# Fitting a minibinder to a helix-turn-helix regulator

A phenylalanine stands out among the charged and polar side chains of a helix in our target, a helix-turn-helix transcriptional regulator from Sphingomonas. An 89-residue minibinder meets this surface with its first and fourth helices and a loop.

Target sequence: MTAMPSPDTIRERIKFLAAQRGTTLLDLSKRIGRNEAYLQQFIERGSPRRLREDDRLHLAMALDVDERLLGARDPWSPIDASAEVQLALI

Starting binder: SEEELARELEEDRRDIAMFTDIAENLVKKGKLSKEDAERFRRALKNPKSDEEAKRIMRKVLEAMDDPIMRELAAEQFRKLIERLRRRAQ

Structure prediction before any mutation:
Amino acid sequence: MTAMPSPDTIRERIKFLAAQRGTTLLDLSKRIGRNEAYLQQFIERGSPRRLREDDRLHLAMALDVDERLLGARDPWSPIDASAEVQLALI
Amino acid sequence: SEEELARELEEDRRDIAMFTDIAENLVKKGKLSKEDAERFRRALKNPKSDEEAKRIMRKVLEAMDDPIMRELAAEQFRKLIERLRRRAQ
């Protein structure tokens, strides 16, 4: 069973990714359209407990990473494996 | 060139600060000793000590719970050690 990343794991990843890119939580907060303290509050005070979906998307874009690293779910599809299965039925 | 050296030194400073923060968080979680965290910090600042830095980095990686963070940290550590070793000639 694969565990989903906890909010604290996501917070640690964001800190690492920001440092790796030579940017700051203050700058990233502004780049995603939030007040400059937003990501510091998320990371250090734990508020909010989880990022809103649009904040997560914009942060993933700003950091140039897959949104799932920041806690997004895998995409759902009504027919995930069906293309190869349907070809086999022909 | 002088510009390339300045860029590399800034990268070293960022990497060392980043690894110091990782080690401090592991100490807070009880997963790394304060002594090893201090040894790590000192080894990262002294390129002649890359074996000590590697030894403690192995402890750090083993203590990390997040496989994504482990892979990211390992790659960045290799880059740092490579720069330090090259310049210690």

Each mutant is made from the current lead, initially the starting binder, and compared with it. Every structure, gain and loss described here is a computational estimate, not a measurement.

## 1. Asn25Asp and Ile68Asp

Is the Asn25Asp, Ile68Asp mutant predicted to bind more tightly than the starting binder?

No, far less tightly. Originally, Ile68 on binder helix 4 rests against target Arg13 and Leu69, while Asn25 on binder helix 1 grazes target Lys15. The mutant cannot be placed reliably. Putting a charge against leucine is plausibly costly, though either mutation could contribute.

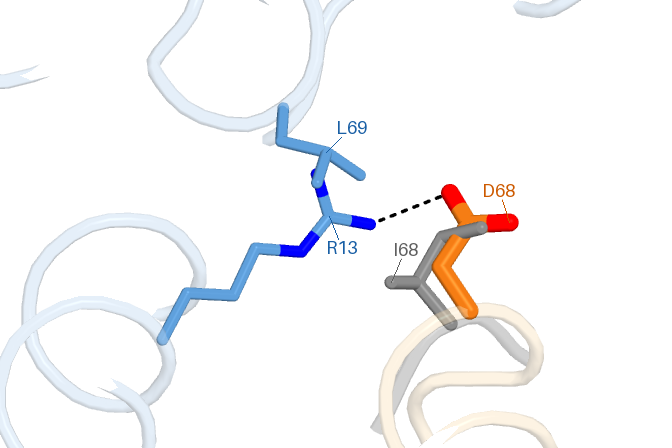
Ile68Asp beside target Arg13 and Leu69, with the old side chain gray, the new one orange and target residues blue. These views use one predicted model apiece and draw its polar contacts as dashes; the discussion ignores those that don't recur across predictions.

## 2. Asp66Pro and Gln76Asp

Does predicted binding survive Asp66Pro and Gln76Asp intact?

No, it weakens sharply, and no dependable complex emerges. The binder's loop residue Asp66 had touched target Thr9 and formed a salt bridge with Arg13, while binder Gln76 hydrogen-bonded to target Gln20. Proline cannot supply that charge, and aspartate may lack glutamine's reach.

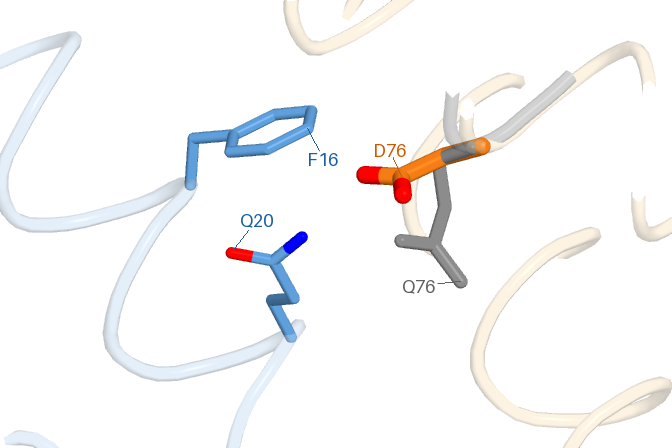
Gln76Asp, overlaid on the earlier design's pose, near target Phe16 and Gln20.

## 3. Ile22Trp and Asp66Trp

If we swap in Ile22Trp and Asp66Trp, does the modelled hold change?

Yes, it loosens greatly, leaving the binder's position uncertain. Binder Ile22 had leaned on target Phe16, where tryptophan may be too bulky. The second tryptophan removes the charge that paired with target Arg13.

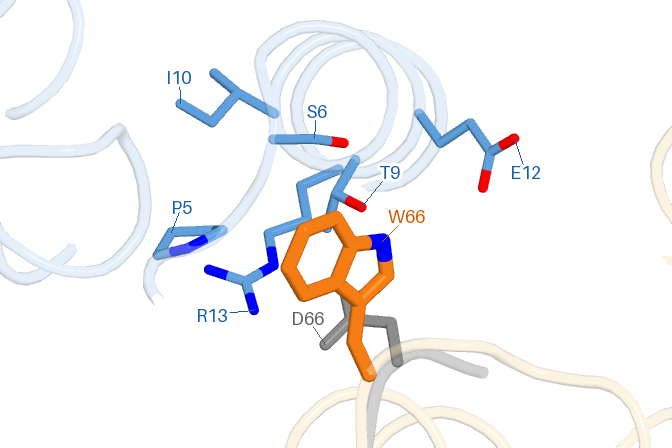
Asp66Trp, overlaid on the earlier design's pose, near target Thr9, Glu12 and Arg13.

## 4. Met18Ala and Ile81Met

Is the Met18Ala, Ile81Met mutant expected to bind more tightly than the current lead?

Yes, more tightly, and it becomes the current lead. Binder Met18 covered target Phe16 and Ala19; alanine keeps only Phe16. However, binder Arg14 gains a hydrogen bond to the target's Ala19 backbone, and binder Gln76 settles against target Phe16 and Gln20. A smaller side chain may let the helices seat better. Binder position 81 makes no lasting contact, but its contribution cannot be separated.

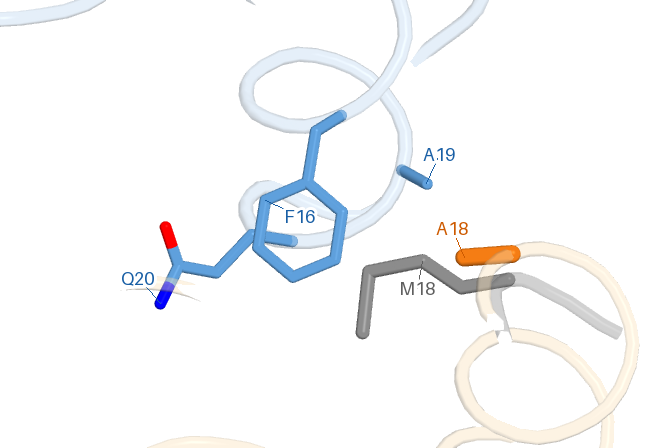
Met18Ala with target Phe16, Ala19 and Gln20.

## 5. Asp21Ile and Leu72Met

Does computed binding survive Asp21Ile and Leu72Met?

Yes, and it improves, so both carry forward. Binder position 21 trades a salt bridge with target Lys15 for packing, presumably along the lysine's hydrocarbon stem. Binder Met72 touches target Phe16, whereas leucine also reached Leu17. Binder Arg14 and Ala18 gain contact with target Gln20, though the recent backbone hydrogen bond disappears. Neither mutation can take sole credit.

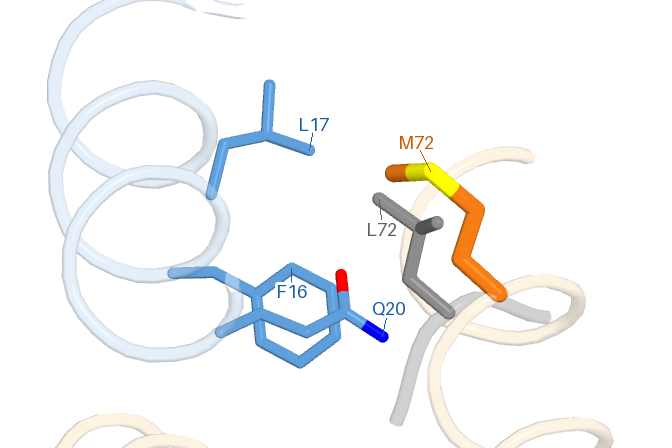
Leu72Met with target Phe16, Leu17 and Gln20.

## 6. Lys29Leu and Asp66Glu

With Lys29Leu and Asp66Glu, is the binder predicted to hold on any differently?

Yes, it loses much of its hold and finds no convincing placement. Binder Lys29 and Asp66 had formed salt bridges with target Glu12 and Arg13, respectively. Leucine rules out the first, and the longer glutamate may disturb the second.

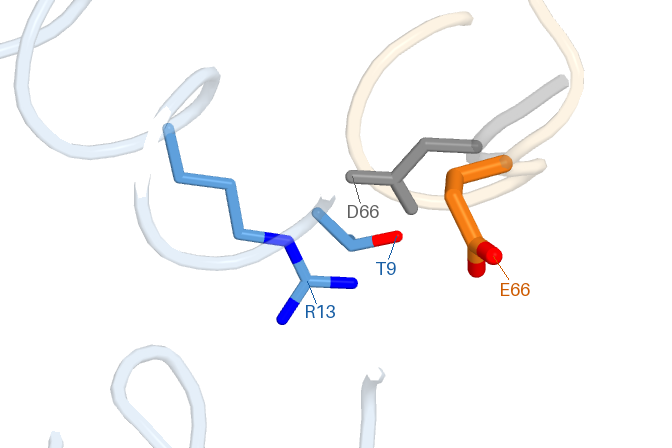
Asp66Glu, overlaid on the earlier design's pose, near target Thr9 and Arg13.

## 7. Asn25Tyr and Ile68Leu

Do Asn25Tyr and Ile68Leu give tighter modelled binding than the current lead?

No, much weaker. Binder Tyr25 still touches target Glu12 but lacks asparagine's hydrogen bond to it, and binder Lys29 loses its salt bridge there. Binder Leu68 keeps isoleucine's target partners, Arg13 and Leu69. This suggests disruption around Glu12, without clearing the leucine.

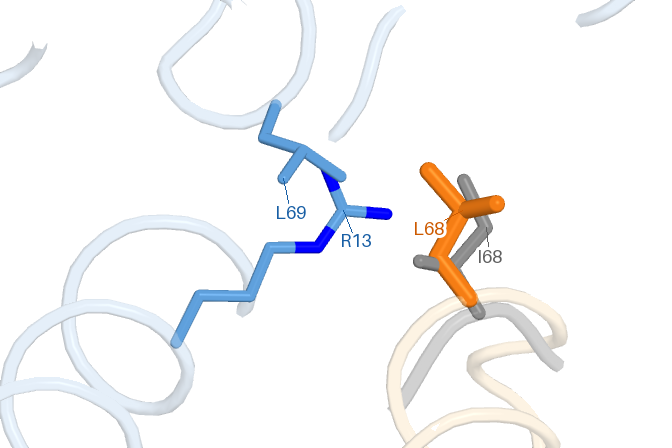
Ile68Leu with target Arg13 and Leu69.

## 8. Ile21Asp and Ile22Leu

Is binding expected to come through Ile21Asp and Ile22Leu intact?

No, it weakens greatly. The binder's two isoleucines had rested on target Lys15 and Phe16, respectively, and neither replacement keeps a steady contact. Aspartate does not recover its original salt bridge. Leucine matches isoleucine in size, so its different branching may matter.

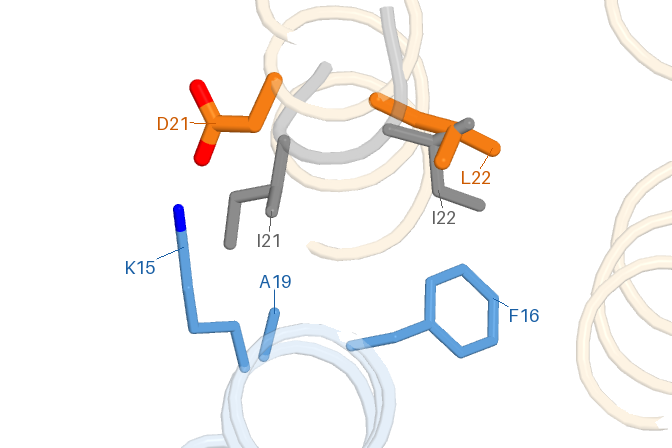
Ile21Asp and Ile22Leu with target Lys15, Phe16 and Ala19.

## 9. Ala18Ile and Met69Glu

If we introduce Ala18Ile and Met69Glu, does the computed grip change?

Yes, it slackens severely, with no trustworthy bound arrangement. Binder Ala18 had fitted against target Phe16 and Gln20, and binder Met69 against target Glu12, Arg13 and Phe16. Isoleucine may crowd the first spot, while glutamate would bring a negative charge beside an aromatic ring and another acid.

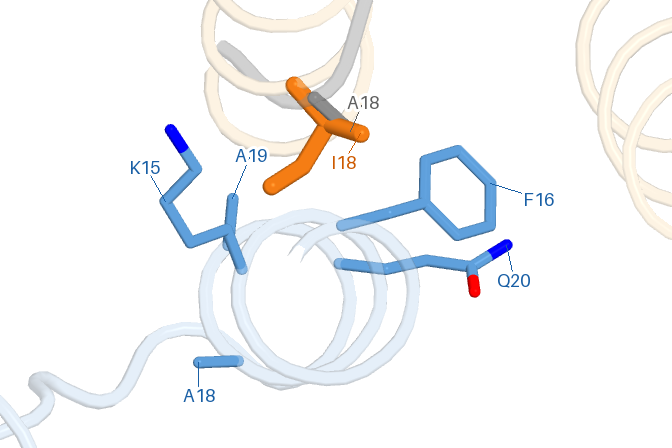
Ala18Ile, overlaid on the earlier design's pose, near target Phe16, Ala19 and Gln20.

## 10. Phe19Leu and Gln76Glu

Is the Phe19Leu, Gln76Glu mutant predicted to bind more tightly than the current lead?

Yes, more tightly, and both mutations stay. Binder Gln76 had by now only been packing against target Gln20; glutamate adds a hydrogen bond. Its carboxylate is a good acceptor with the same reach, which may explain the gain. Binder position 19 has no consistent contact either way, though it could act indirectly.

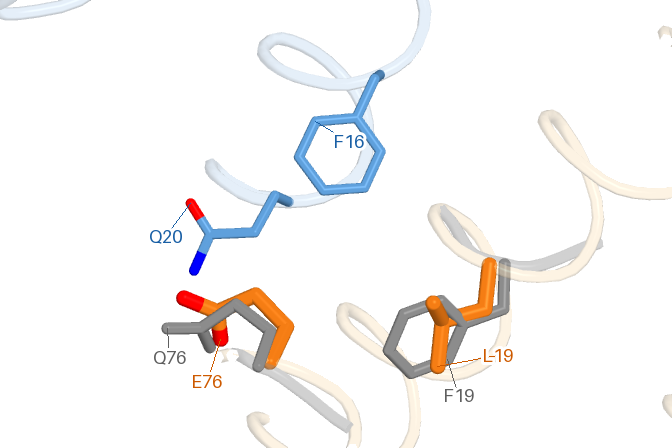
Gln76Glu and Phe19Leu with target Phe16 and Gln20.

## 11. Arg14His and Asp66Glu

Does modelled binding survive Arg14His and Asp66Glu intact?

No, it falls steeply. Binder Arg14 lay along target Gln20, Arg21 and Gly22, and the shorter histidine misses Arg21. Binder Glu66 retains both the contact with target Thr9 and the Arg13 salt bridge. These modest changes do not fully explain so large a loss.

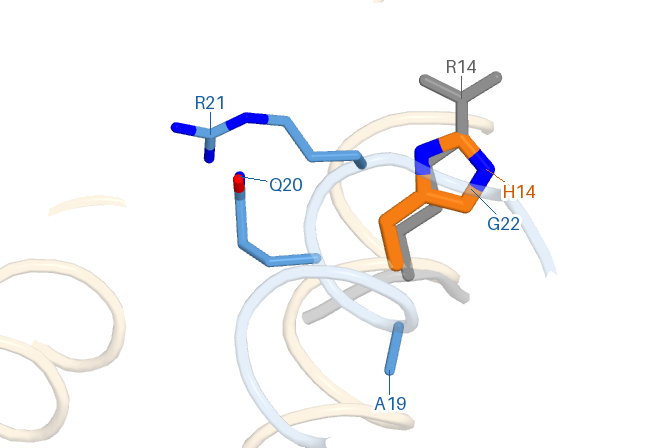
Arg14His with target Gln20, Arg21 and Gly22.

## 12. Asn25His and Ala73Trp

With Asn25His and Ala73Trp swapped in, is the expected hold any different?

Yes, it is weaker. Binder His25 keeps the hydrogen bond to target Glu12 and adds contacts with Lys15 and Phe16. Binder Trp73 reaches target Gln20, whereas alanine merely brushed Phe16. Yet binder Arg14 loses target Gln20 and Arg21, and binder Ala18 loses target Phe16. The added bulk may displace packing worth more than it supplies.

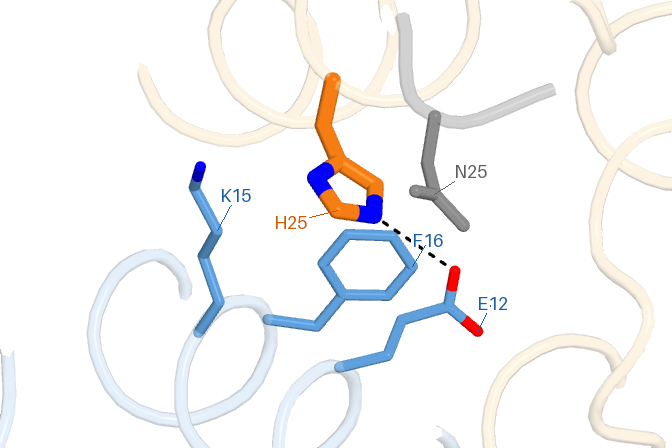
Asn25His with target Glu12, Lys15 and Phe16.

## 13. Ile22Ala

Does Ile22Ala give tighter computed binding than the current lead?

Yes, tighter, making this mutant the current lead. Like isoleucine, alanine touches target Phe16. Binder Met72 now also reaches target Arg13 and Leu17, and binder Glu11 hydrogen-bonds to target Gln20, although binder Asn25 loses its hydrogen bond to target Glu12. Here one mutation accounts for the gain, probably because less bulk beside the ring lets other residues approach.

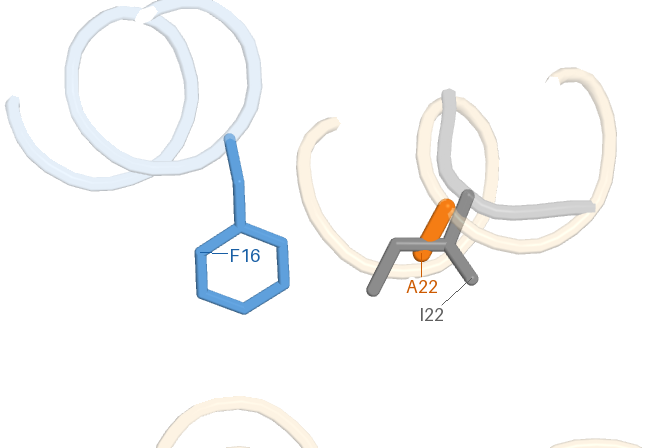
Ile22Ala with target Phe16.

## 14. Ile21Ala and Asp66Glu

Does predicted binding withstand Ile21Ala and Asp66Glu?

No, it drops sharply. Binder Ala21 gives up isoleucine's contact with target Lys15, presumably being too short, and binder Met72 loses target Leu17. Binder Glu66 again keeps aspartate's contacts, yet all three mutants containing it have fared far worse, so it remains suspect too.

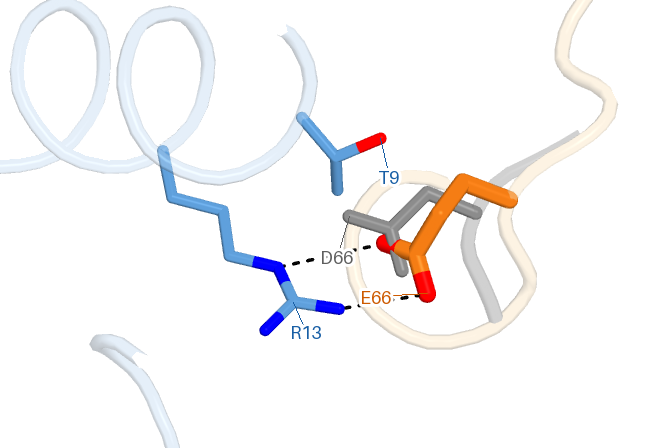
Asp66Glu with target Thr9 and Arg13.

## 15. Ala18Phe

If we swap in Ala18Phe, does the modelled binder hold on any differently?

Yes, far less well. Alanine nestled against target Phe16, Ala19 and Gln20; phenylalanine misses Ala19. Binder Glu11, Arg14 and Ile21 also lose their respective links to target Gln20, Gly22 and Lys15. The large ring appears to wedge binder helix 1 away from the target.

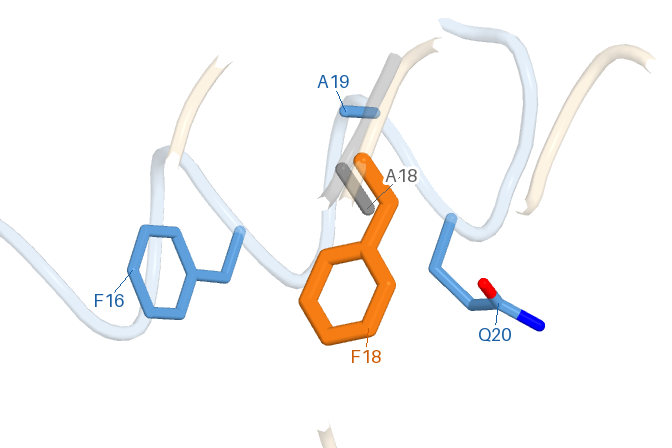
Ala18Phe with target Phe16, Ala19 and Gln20.

## 16. Ala22Leu and Met72Leu

Is the Ala22Leu, Met72Leu mutant expected to bind more tightly than the current lead?

No, less tightly. Binder Met72 spanned target Arg13, Phe16 and Leu17, whereas leucine only skims the last two. Binder Leu22 still meets target Phe16, but binder Glu76 no longer does. Restoring bulk at position 22 while shortening the reach at 72 may undo the close fit.

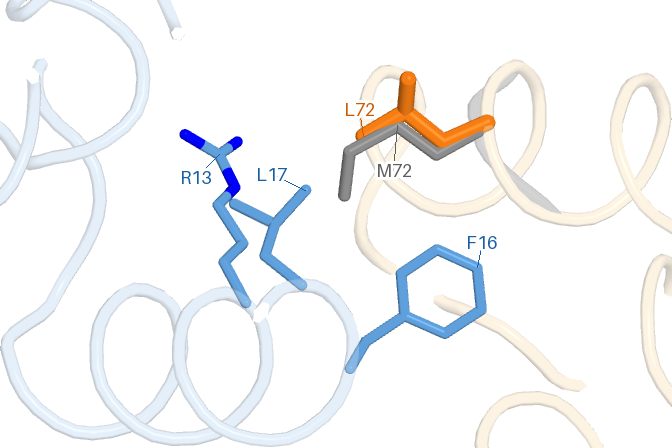
Met72Leu with target Arg13, Phe16 and Leu17.

## 17. Arg14Val and Leu19Val

Does computed binding survive Arg14Val and Leu19Val intact?

No, it weakens greatly. Binder Val14 keeps target Gln20 and Gly22 but loses Arg21, and binder Glu11 and Asp15 lose their hydrogen bonds to target Gln20. Binder position 19 only grazes target Phe16, before and after. Valine is a poor helix former, so two of them may also unsettle binder helix 1.

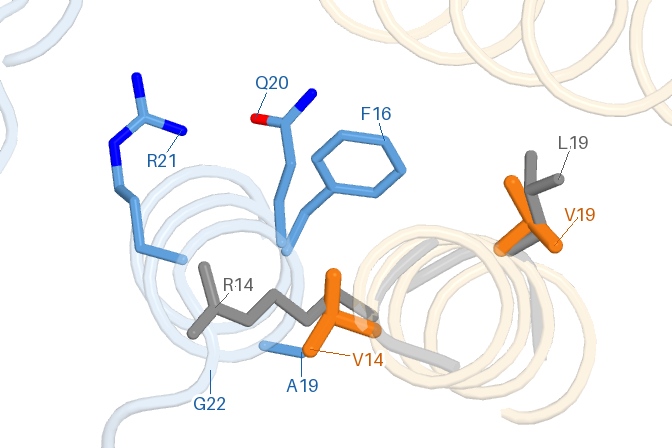
Arg14Val and Leu19Val with target Phe16, Gln20, Arg21 and Gly22.

## What this target wants

The best design is mutant 13, predicted to bind far better than the starting binder. It carries Met18Ala, Phe19Leu, Asp21Ile, Ile22Ala, Leu72Met, Gln76Glu and Ile81Met.

Final binder: SEEELARELEEDRRDIAALTIAAENLVKKGKLSKEDAERFRRALKNPKSDEEAKRIMRKVLEAMDDPIMREMAAEEFRKLMERLRRRAQ

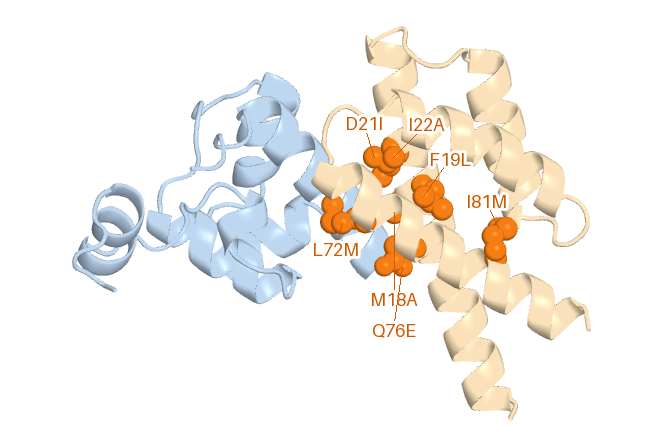
The final complex, with the target pale blue, the binder pale orange and side chains that differ from the start as orange spheres.

Around target Phe16, the predictions favor small side chains on binder helix 1 and flexible hydrophobic ones on helix 4: alanine at 18 and 22, methionine at 69 and 72. The alanines have the clearest support, from single mutations; the other preferences rest on paired mutations or contacts alone. Binder Ile21 extends the packing to target Lys15, and binder Ile68 to target Arg13 and Leu69.

At one end of the site, the favored design pairs binder Lys29 with target Glu12 and binder Asp66 with target Arg13, keeping the compact binder Asn25 nearby. At the other, binder Glu11, Asp15 and Glu76 accept hydrogen bonds from target Gln20, while the long binder Arg14 stretches from target Gln20 to Gly22.

The predictions argue against bulk at binder positions 18 and 22 and, more tentatively, against acids at 68 or 69, shorter side chains at 14 or 21, and replacing Lys29 or Asp66.